The target is an ATP-binding protein from Paenibacillaceae, and the binder is a small designed protein.

Target sequence: MENTLPLFIVTGASGSGKTFVIKELRRMMPDFDIFDPDDLVEFIGHDWEKMRNIWLRVARNIAQSGRMTILCGTMMPWDIEKCADFPFF

Starting binder sequence: QSVVDFLIIYYRRKIRPKIKNRDGKVSILKRKLRIILKAFGVDEELIEEAEEILEEVLSDPDVVRVVIDIDKETKEVRKSVRRRRRRR

Folding the sequences together gives this model.
């Protein structure tokens, strides 16, 4: 049946240092796919409900291939749990 | 510079899914958590506490969510665990 894989979300104080931390995580953990959800703001704006759904879909597809994803940004559990792809996790 | 407020780990498993190499997977996740926390400048004592929480939670097949909330300024680690309902 459906196999639930862990999803890592790392959040912290907004803005300061996140780019540096993501850069370091990519260097130290090349076998993880590490994303900043804000990378899509220039394409879809600040529609955070849509943003969360898109990133959970991406994370689901990555997980189905057997890889682990880290989303580095503010995504709260109660908001994530409303996403269409959340039941997969 | 950044404070790690939480990690979200979602486990939605069948009632007792068979997990091959479970101890190895737990060890890998603990090492990755340590790397993440070190990158955010979290003190070793807080990292060790977070690792203990992760190990406890991953050994429980009913856990569907864990949030580890680390405040490195106040030196506090808190956890929030959600388990699936399986009762009558």

Everything said here about structure and binding comes from a structure prediction model; none of it was measured in a laboratory.

## F6L/R13K

The starting design was the first incumbent, meaning the best design so far. Its Phe6, on the first strand, made only slight contact with the target's Ile9, Val10 and Thr11. Arg13, in the loop after that strand, grazed the target's Asn3. The mutant put leucine at 6 and lysine at 13.

Predicted binding strength for the F6L/R13K mutant was far lower than for the incumbent, which stayed in place. The model did not settle on a placement for the mutant, so no new contacts can be read. Leucine lacks phenylalanine's aromatic ring, which may have mattered, but the two mutations were not separated.

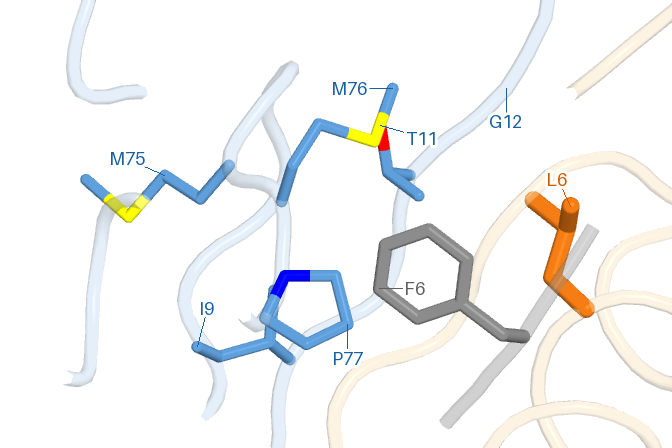
Close-up of F6L, with the old side chain in gray, the new one in orange and the target's Ile9, Thr11, Gly12, Met75, Met76 and Pro77 in blue. Each close-up shows one of several predicted models, with close polar atoms joined by dashes; the text follows the consensus of the predictions, so the two can differ.

## I9L/R12D/K32R

In the incumbent, Ile9 on the first strand lightly touched the target's Pro6, Leu7 and Phe8. Arg12, in the loop, hydrogen-bonded through its side chain to the backbone of the target's Pro87. Lys32, on the second helix, lay against Met29 and Phe32 and formed a salt bridge with the target's Asp31.

What was modelled here was I9L/R12D/K32R, and it appeared to impair predicted binding severely. The incumbent stayed. Again the mutant had no dependable placement. K32R kept the positive charge, whereas R12D reversed one, so the loss of Arg12's bond is a plausible contributor, though not a proven one.

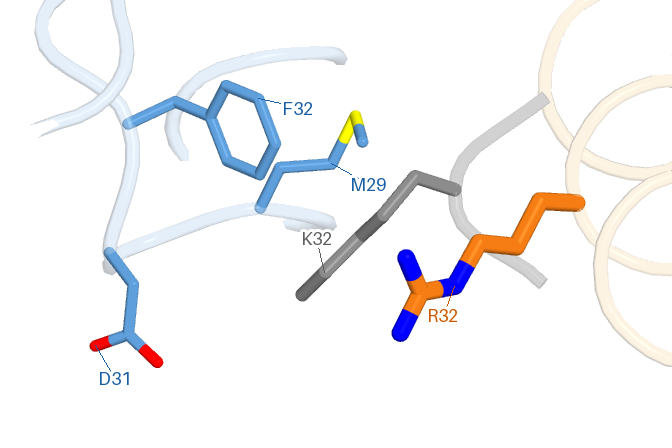
Close-up of K32R, with the target's Met29, Asp31 and Phe32.

## F6T/K14V

This mutant returned to Phe6, with its slight contacts to the target's Ile9, Val10 and Thr11, and replaced it with threonine. Lys14, at the start of the first helix, had no steady contact with the target and became valine.

With F6T/K14V made in this binder, predicted binding to the target went down by a wide margin, and the incumbent was kept. No trustworthy set of new contacts emerged. Threonine is smaller and more polar than phenylalanine, which may suit this largely hydrophobic stretch poorly, but K14V came along with it.

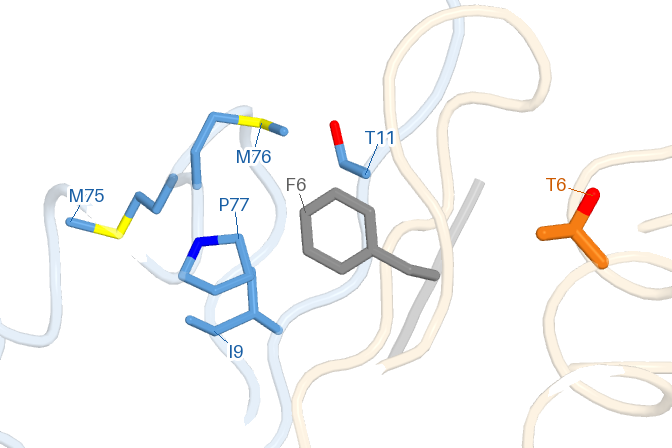
Close-up of F6T, laid onto the earlier design's pose, with the target's Ile9, Thr11, Met75, Met76 and Pro77.

## F6Y/Y10F/R65D

Phe6 was changed once more, this time to tyrosine. Tyr10, further along the same strand, lightly touched the target's Pro6 and Leu7 and became phenylalanine. Arg65, on the second strand, rested on the target's Pro77 and formed a salt bridge with Glu81; it became aspartate.

It seemed that the F6Y/Y10F/R65D mutant would bind the target less strongly than the incumbent, so nothing was carried forward. Its contacts could not be read with confidence. Aspartate at 65 would set a negative charge near the negative Glu81, a likely handicap, though the other mutations may have contributed.

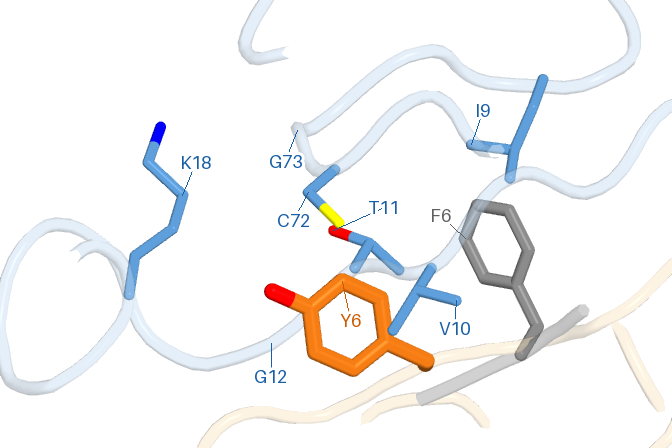
Close-up of F6Y, laid onto the earlier design's pose, with the target's Ile9, Val10, Thr11, Gly12, Lys18, Cys72 and Gly73.

## D5T/A39V

Asp5, on the first strand, paired backbone to backbone with the target's Thr11 and also lay against it. Ala39, on the second helix, touched the target's Leu25. They became threonine and valine.

In the D5T/A39V mutant, the predicted bond with the target was stronger than in the incumbent. Both mutations were carried forward. Thr5 kept the backbone bond, while Val39 reached Val21 and Glu24 as well as Leu25. The binder also shifted on the target, bringing Gln1 and Phe40 to Gly12, and Phe40 to Ala13. Valine's larger hydrophobic side chain probably helped, but D5T and the shift cannot be ruled out as causes.

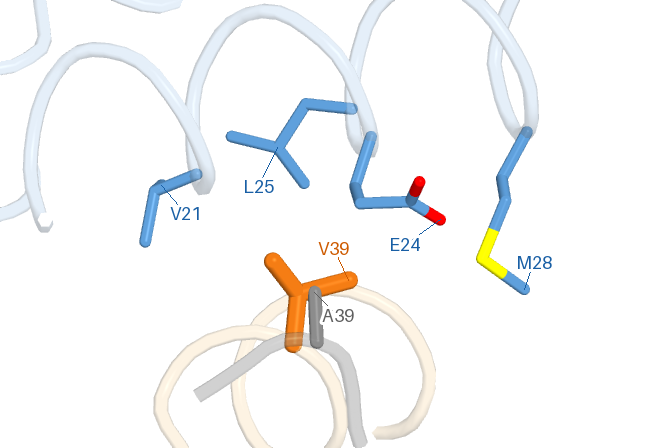
Close-up of A39V, with the target's Val21, Glu24, Leu25 and Met28.

## Y11I/R13Q/V39Y

In the shifted pose, the binder's loop residues Tyr11 and Arg13 touched the target's Thr4 and Met1. Val39 covered Val21, Glu24 and Leu25. The mutant had isoleucine, glutamine and tyrosine at these positions.

Predicted binding strength for the Y11I/R13Q/V39Y mutant was far lower than for the incumbent, which remained. Ile11 and Gln13 found no steady partner. Tyr39 met Glu24 and Met28 but left Val21 and Leu25, and the binder shifted again, losing first-strand contacts to the target's Phe8, Ile9 and Gly12. Tyrosine may simply be too bulky where valine fitted, though the loop mutations may share the blame.

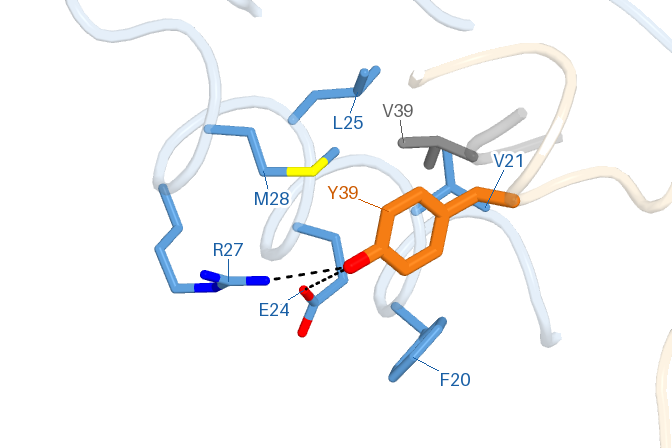
Close-up of V39Y, with the target's Phe20, Val21, Glu24, Leu25, Arg27 and Met28.

## L7M/V39Y

Tyrosine was placed at 39 again, this time alongside a change to Leu7 on the first strand. Leu7 paired with the target's Ile9 through the backbone and rested against it; Val39 had the same neighbors as before.

What was modelled here was L7M/V39Y, and it appeared to impair predicted binding severely, leaving the incumbent unchanged. Met7 gave up Ile9 altogether for Met76 and Pro77. Tyr39 touched Glu24, Leu25 and Met28, but not Val21. Tyrosine's bulk at 39 is again a reasonable suspect, and so is the lost strand pairing at 7.

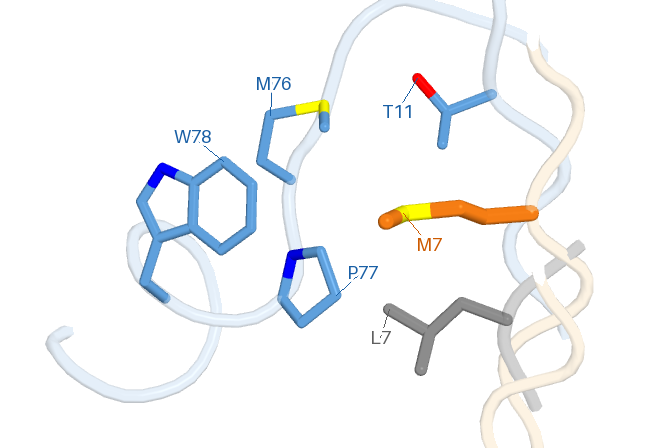
Close-up of L7M, with the old binder laid onto the new pose and the target's Thr11, Met76, Pro77 and Trp78.

## I9A/R65Y

Since the shift, the binder's Ile9 had paired through its backbone with the target's Leu7 and lain against Leu7, Phe86 and Phe89. Arg65 still rested on Pro77 and held its salt bridge with Glu81. Here they became alanine and tyrosine.

With I9A/R65Y made in this binder, predicted binding to the target stayed about where it was, and the incumbent was kept. Ala9 retained the backbone bond but lost the side-chain contacts. Tyr65 touched Pro77, Glu81 and Phe86, with a hydrogen bond to Glu81. A loss at 9 may have offset a gain at 65, but this mutant alone cannot show that.

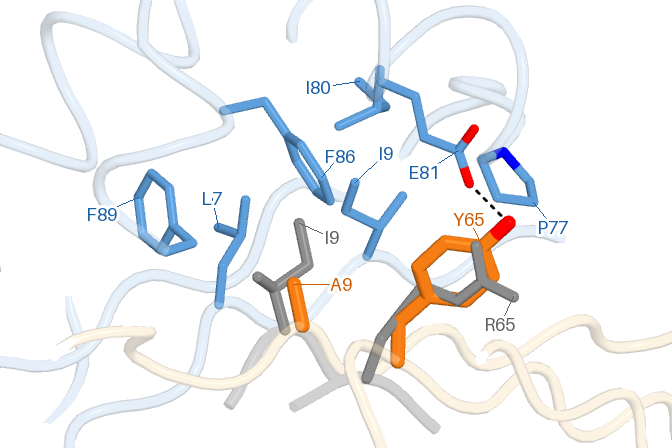
Close-up of I9A/R65Y, with the target's Leu7, Ile9, Pro77, Ile80, Glu81, Phe86 and Phe89.

## I8M/R13K

Ile8, on the first strand, lay against the target's Phe8, and Arg13 touched Met1. Methionine and lysine took their places.

It seemed that the I8M/R13K mutant would bind the target about as strongly as the incumbent, which stayed. Met8 added Pro6 to its contact with Phe8, while Lys13 only brushed Glu2. The binder's Gln1 lost its contact with Gly12. Both mutations preserved the basic character of the side chain, hydrophobic at 8 and positive at 13, which may explain the small effect.

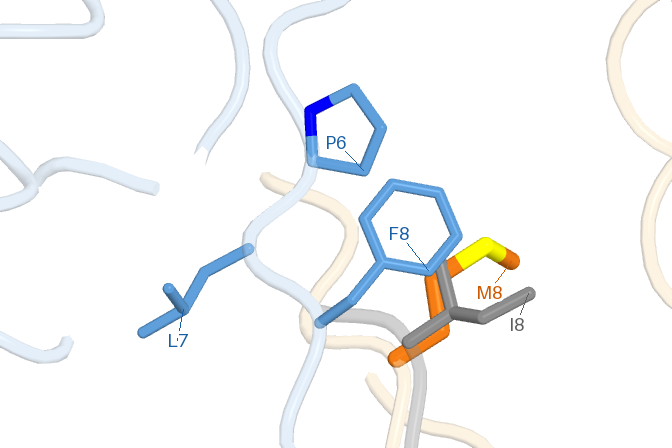
Close-up of I8M, with the target's Pro6, Leu7 and Phe8.

## Y11P/R65Y

Tyr11, in the loop, touched the target's Thr4 and became proline. Arg65, with its contact to Pro77 and salt bridge to Glu81, became tyrosine again.

In the Y11P/R65Y mutant, the predicted bond with the target was stronger than in the incumbent, and both mutations were carried forward. Pro11 met Leu5 and Pro6 as well as Thr4. Tyr65 again touched Pro77, Glu81 and Phe86 and hydrogen-bonded to Glu81, while the neighboring Val64 gained contact with Phe86. Tyrosine can combine aromatic contact with a polar bond, a likely advantage here, but the gain cannot be divided between the mutations.

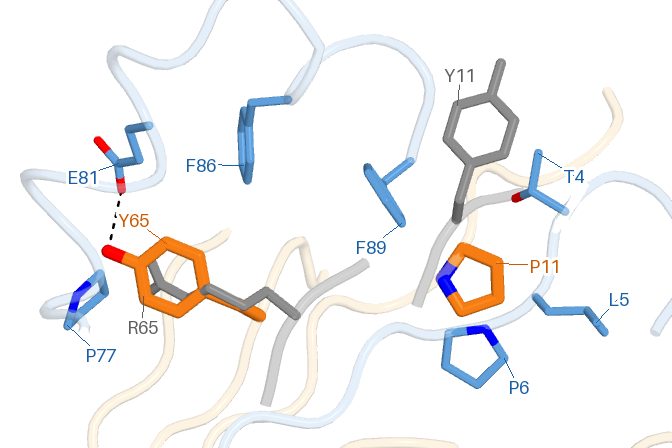
Close-up of Y11P/R65Y, with the target's Thr4, Leu5, Pro6, Pro77, Glu81, Phe86 and Phe89.

## V4E/L7M

Val4, near the start of the first strand, lightly touched the target's Val10, Thr11 and Gly12. Leu7 paired with and rested against Ile9. They became glutamate and methionine.

Predicted binding strength for the V4E/L7M mutant was lower than for the incumbent, which stayed. Met7 kept its partner Ile9 this time and added Pro77 and Ile80. Glu4 only skimmed Gly12 and Ala13, and elsewhere Ile36 lost Val10 and Phe40 lost Thr11. Putting a charge in place of hydrophobic Val4 may have cost something, but L7M was not isolated.

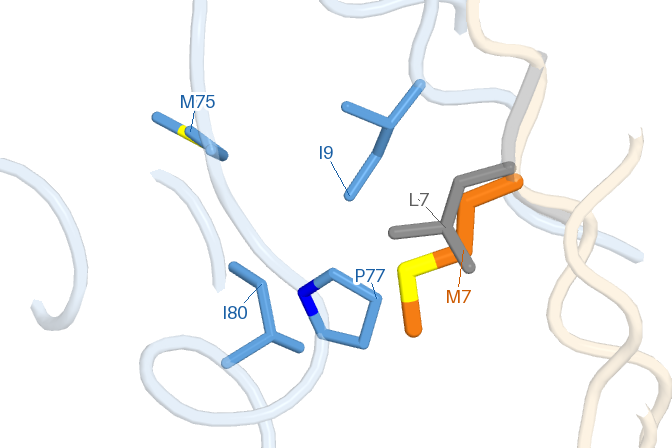
Close-up of L7M, with the target's Ile9, Met75, Pro77 and Ile80.

## R16K/K25F/R82Y

Arg16, on the first helix, and Lys25, on the second, had no steady contact with the target. Arg82, on the third strand, formed a salt bridge with Glu81. The mutant carried lysine, phenylalanine and tyrosine there.

What was modelled here was R16K/K25F/R82Y, and it appeared to enhance predicted binding to the target. All these mutations were carried forward. Phe25 now met Pro6, Lys16 still touched nothing, and Tyr82 made only light contact with Pro77 and Glu81 in place of the salt bridge. Lys14 gained a side-chain hydrogen bond to the backbone of Pro87, and Ile15 reached Pro6. The new hydrophobic contact at 25 is a likely contributor, not an isolated cause.

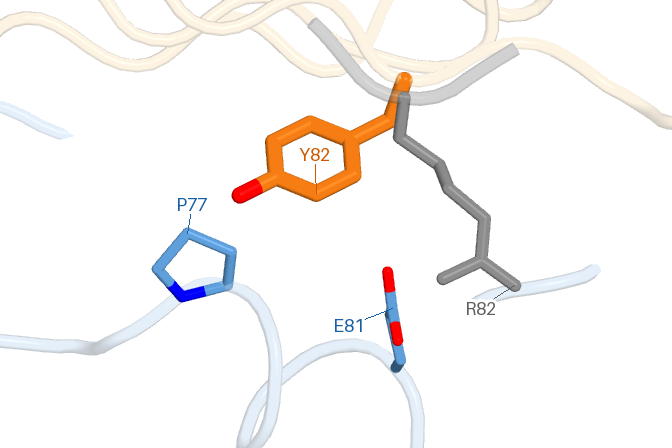
Close-up of R82Y, with the target's Pro77 and Glu81.

## F6V/L7S

Phe6 now lay against the target's Phe8. Leu7 paired with Ile9 and touched both Ile9 and Pro77. Valine and serine replaced them.

With F6V/L7S made in this binder, predicted binding to the target stayed about level, and the incumbent was kept. Val6 turned to Val10, while Ser7 kept the backbone bond and Pro77. Contacts from Lys14 and Ile15 disappeared, but Leu29 gained Met68 and Ile36 gained Phe8. The surviving backbone bond may have softened the loss of side-chain bulk.

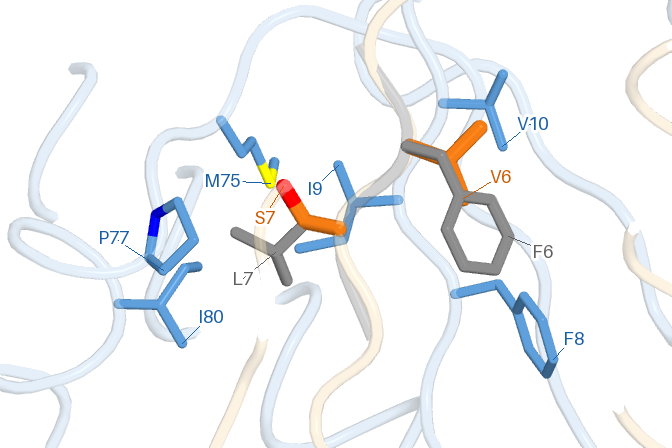
Close-up of F6V/L7S, with the target's Phe8, Ile9, Val10, Met75, Pro77 and Ile80.

## I9V/K18Q

Ile9 still paired with the target's Leu7 and lay against Leu7, Phe86 and Phe89. Lys18, on the first helix, touched nothing on the target. They became valine and glutamine.

It seemed that the I9V/K18Q mutant would bind the target less strongly than the incumbent, which stayed. Val9 kept all of Ile9's partners, and Gln18 remained without one. Elsewhere, contacts from Leu7, Lys14 and Ile15 were lost. Valine is slightly smaller than isoleucine, but the contacts at 9 do not explain the drop.

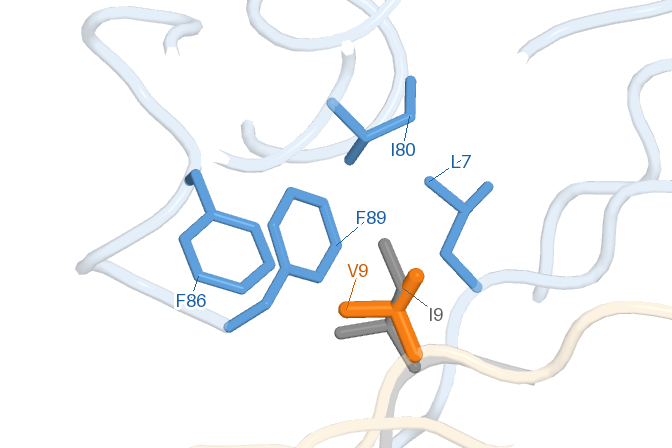
Close-up of I9V, with the target's Leu7, Ile80, Phe86 and Phe89.

## I9V/E48K

I9V appeared again, now with E48K. Ile9 had the contacts just described, and Glu48, on the third helix, had none with the target.

In the I9V/E48K mutant, the predicted bond with the target was weaker than in the incumbent, so neither mutation was kept. Val9 once more held the same partners, and Lys48 touched nothing. Ile15 lost Pro6, though Phe6, Leu29 and Ile36 each gained a contact. With I9V common to both of these mutants, it is the likelier source of the loss, although the contacts still do not show why.

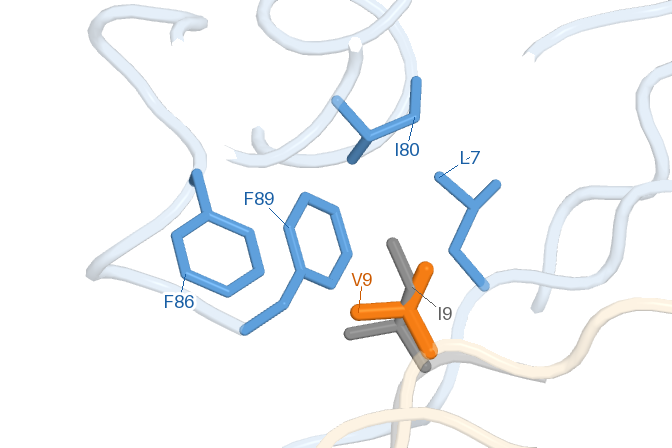
Close-up of I9V in the mutant with E48K, with the target's Leu7, Ile80, Phe86 and Phe89.

## R13G/V64K

Arg13 no longer had a steady contact in the incumbent. Val64, on the second strand, rested on the target's Phe86. They became glycine and lysine.

Predicted binding strength for the R13G/V64K mutant was lower than for the incumbent, which remained. Lys64 still touched Phe86, and Gly13 touched nothing, while Lys14 and Ile15 lost their contacts with Pro87 and Pro6. A charged lysine probably suits a hydrophobic phenylalanine less well than valine does, though R13G may also have played a part.

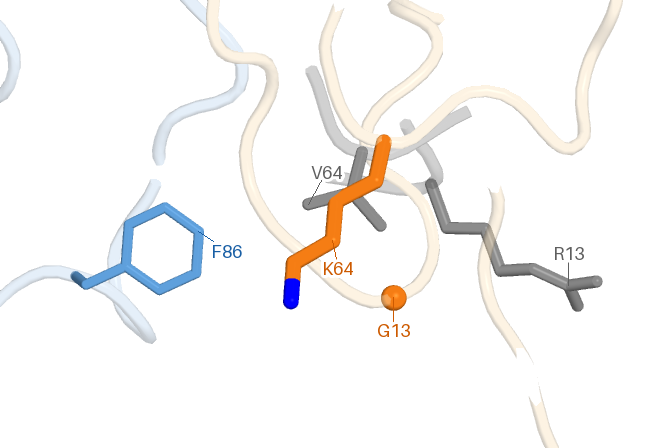
Close-up of R13G/V64K, with the target's Phe86.

## I15V/L29F/I36L

Ile15, on the first helix, touched the target's Leu5 and Pro6. On the second helix, Leu29 covered Pro6 and Phe8, and Ile36 lay against Val10, Met29 and Ile70. All three were exchanged for other hydrophobic residues.

What was modelled here was I15V/L29F/I36L, and it appeared to impair predicted binding severely. The incumbent stayed. Val15 lost its contacts, Phe29 added Met68, and Leu36 kept Val10 and gained Leu25 but left Met29 and Ile70. Changes in side-chain size and shape may have disturbed the fit, even with the hydrophobic character preserved.

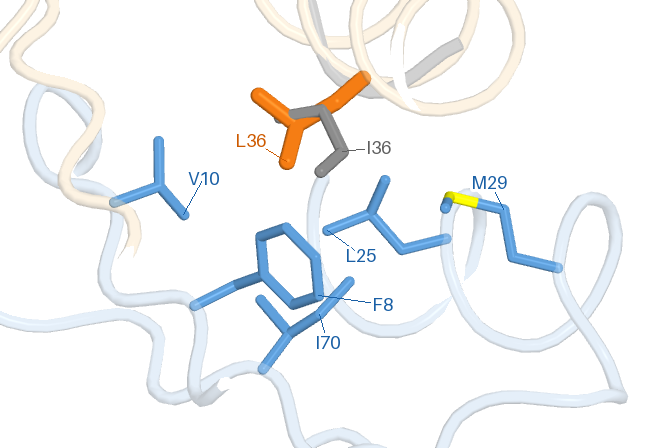
Close-up of I36L, with the target's Phe8, Val10, Leu25, Met29 and Ile70.

## F25W/L29G

Phe25 rested on the target's Pro6, and Leu29 covered Pro6 and Phe8. Tryptophan and glycine replaced them.

With F25W/L29G made in this binder, predicted binding to the target went down by a wide margin, and the incumbent was kept. Trp25 still met Pro6, but Gly29 touched nothing. Contacts from Leu7, Lys14 and Ile15 were also lost. Glycine has no side chain to replace leucine's hydrophobic contact, a likely part of the loss, though F25W was not tested apart from it.

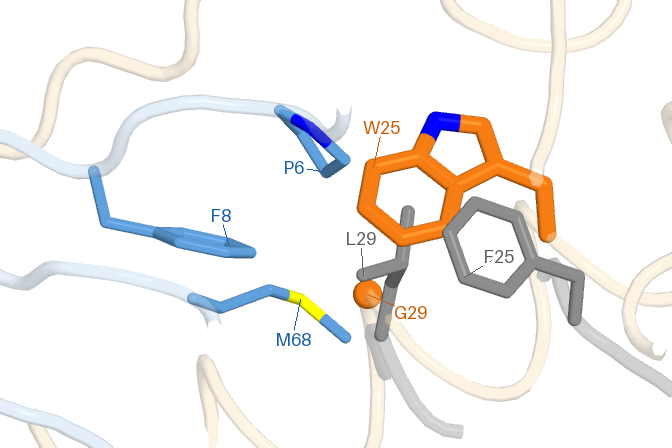
Close-up of F25W/L29G, with the target's Pro6, Phe8 and Met68.

## The final design

The overall best was the R16K/K25F/R82Y mutant, which also carried D5T, A39V, Y11P and R65Y. Its predicted binding was far stronger than that of the starting design.

Final binder sequence: QSVVTFLIIYPRRKIKPKIKNRDGFVSILKRKLRIILKVFGVDEELIEEAEEILEEVLSDPDVVYVVIDIDKETKEVRKSVYRRRRRR

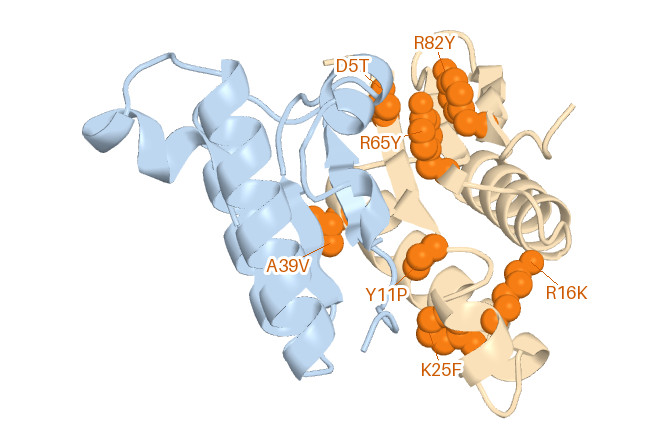
The whole final complex, with the target in pale blue, the binder in pale orange and the side chains that differ from the start as orange spheres.

## What this target wants from a binder

The predictions favor a first strand that pairs with the target's edge: binder residues 5, 7 and 9 bond through their backbones to the target's Thr11, Ile9 and Leu7. Isoleucine looks best at 9, since valine went with a loss twice, though alanine held level alongside R65Y. Positions 6 and 7 are less clear, because F6V/L7S was also level.

On the second helix, the predictions favor hydrophobic side chains of the right size: phenylalanine at 25, leucine at 29, isoleucine at 36 and valine at 39. Ile35, against Met28 and Met29, was never varied. Lysine at 32 suits Asp31, but its one replacement, arginine, came with other mutations.

Around the target's Pro77, Glu81 and Phe86, tyrosine at 65 and valine at 64 are favored. Proline at 11 suits the stretch from Thr4 to Pro6.

The predictions advise against tyrosine at 39, a missing side chain at 29 and, more tentatively, a negative charge at 65 or a positive one at 64. Most of these lessons come from combined mutations, so they are best treated as leads to be tested one at a time.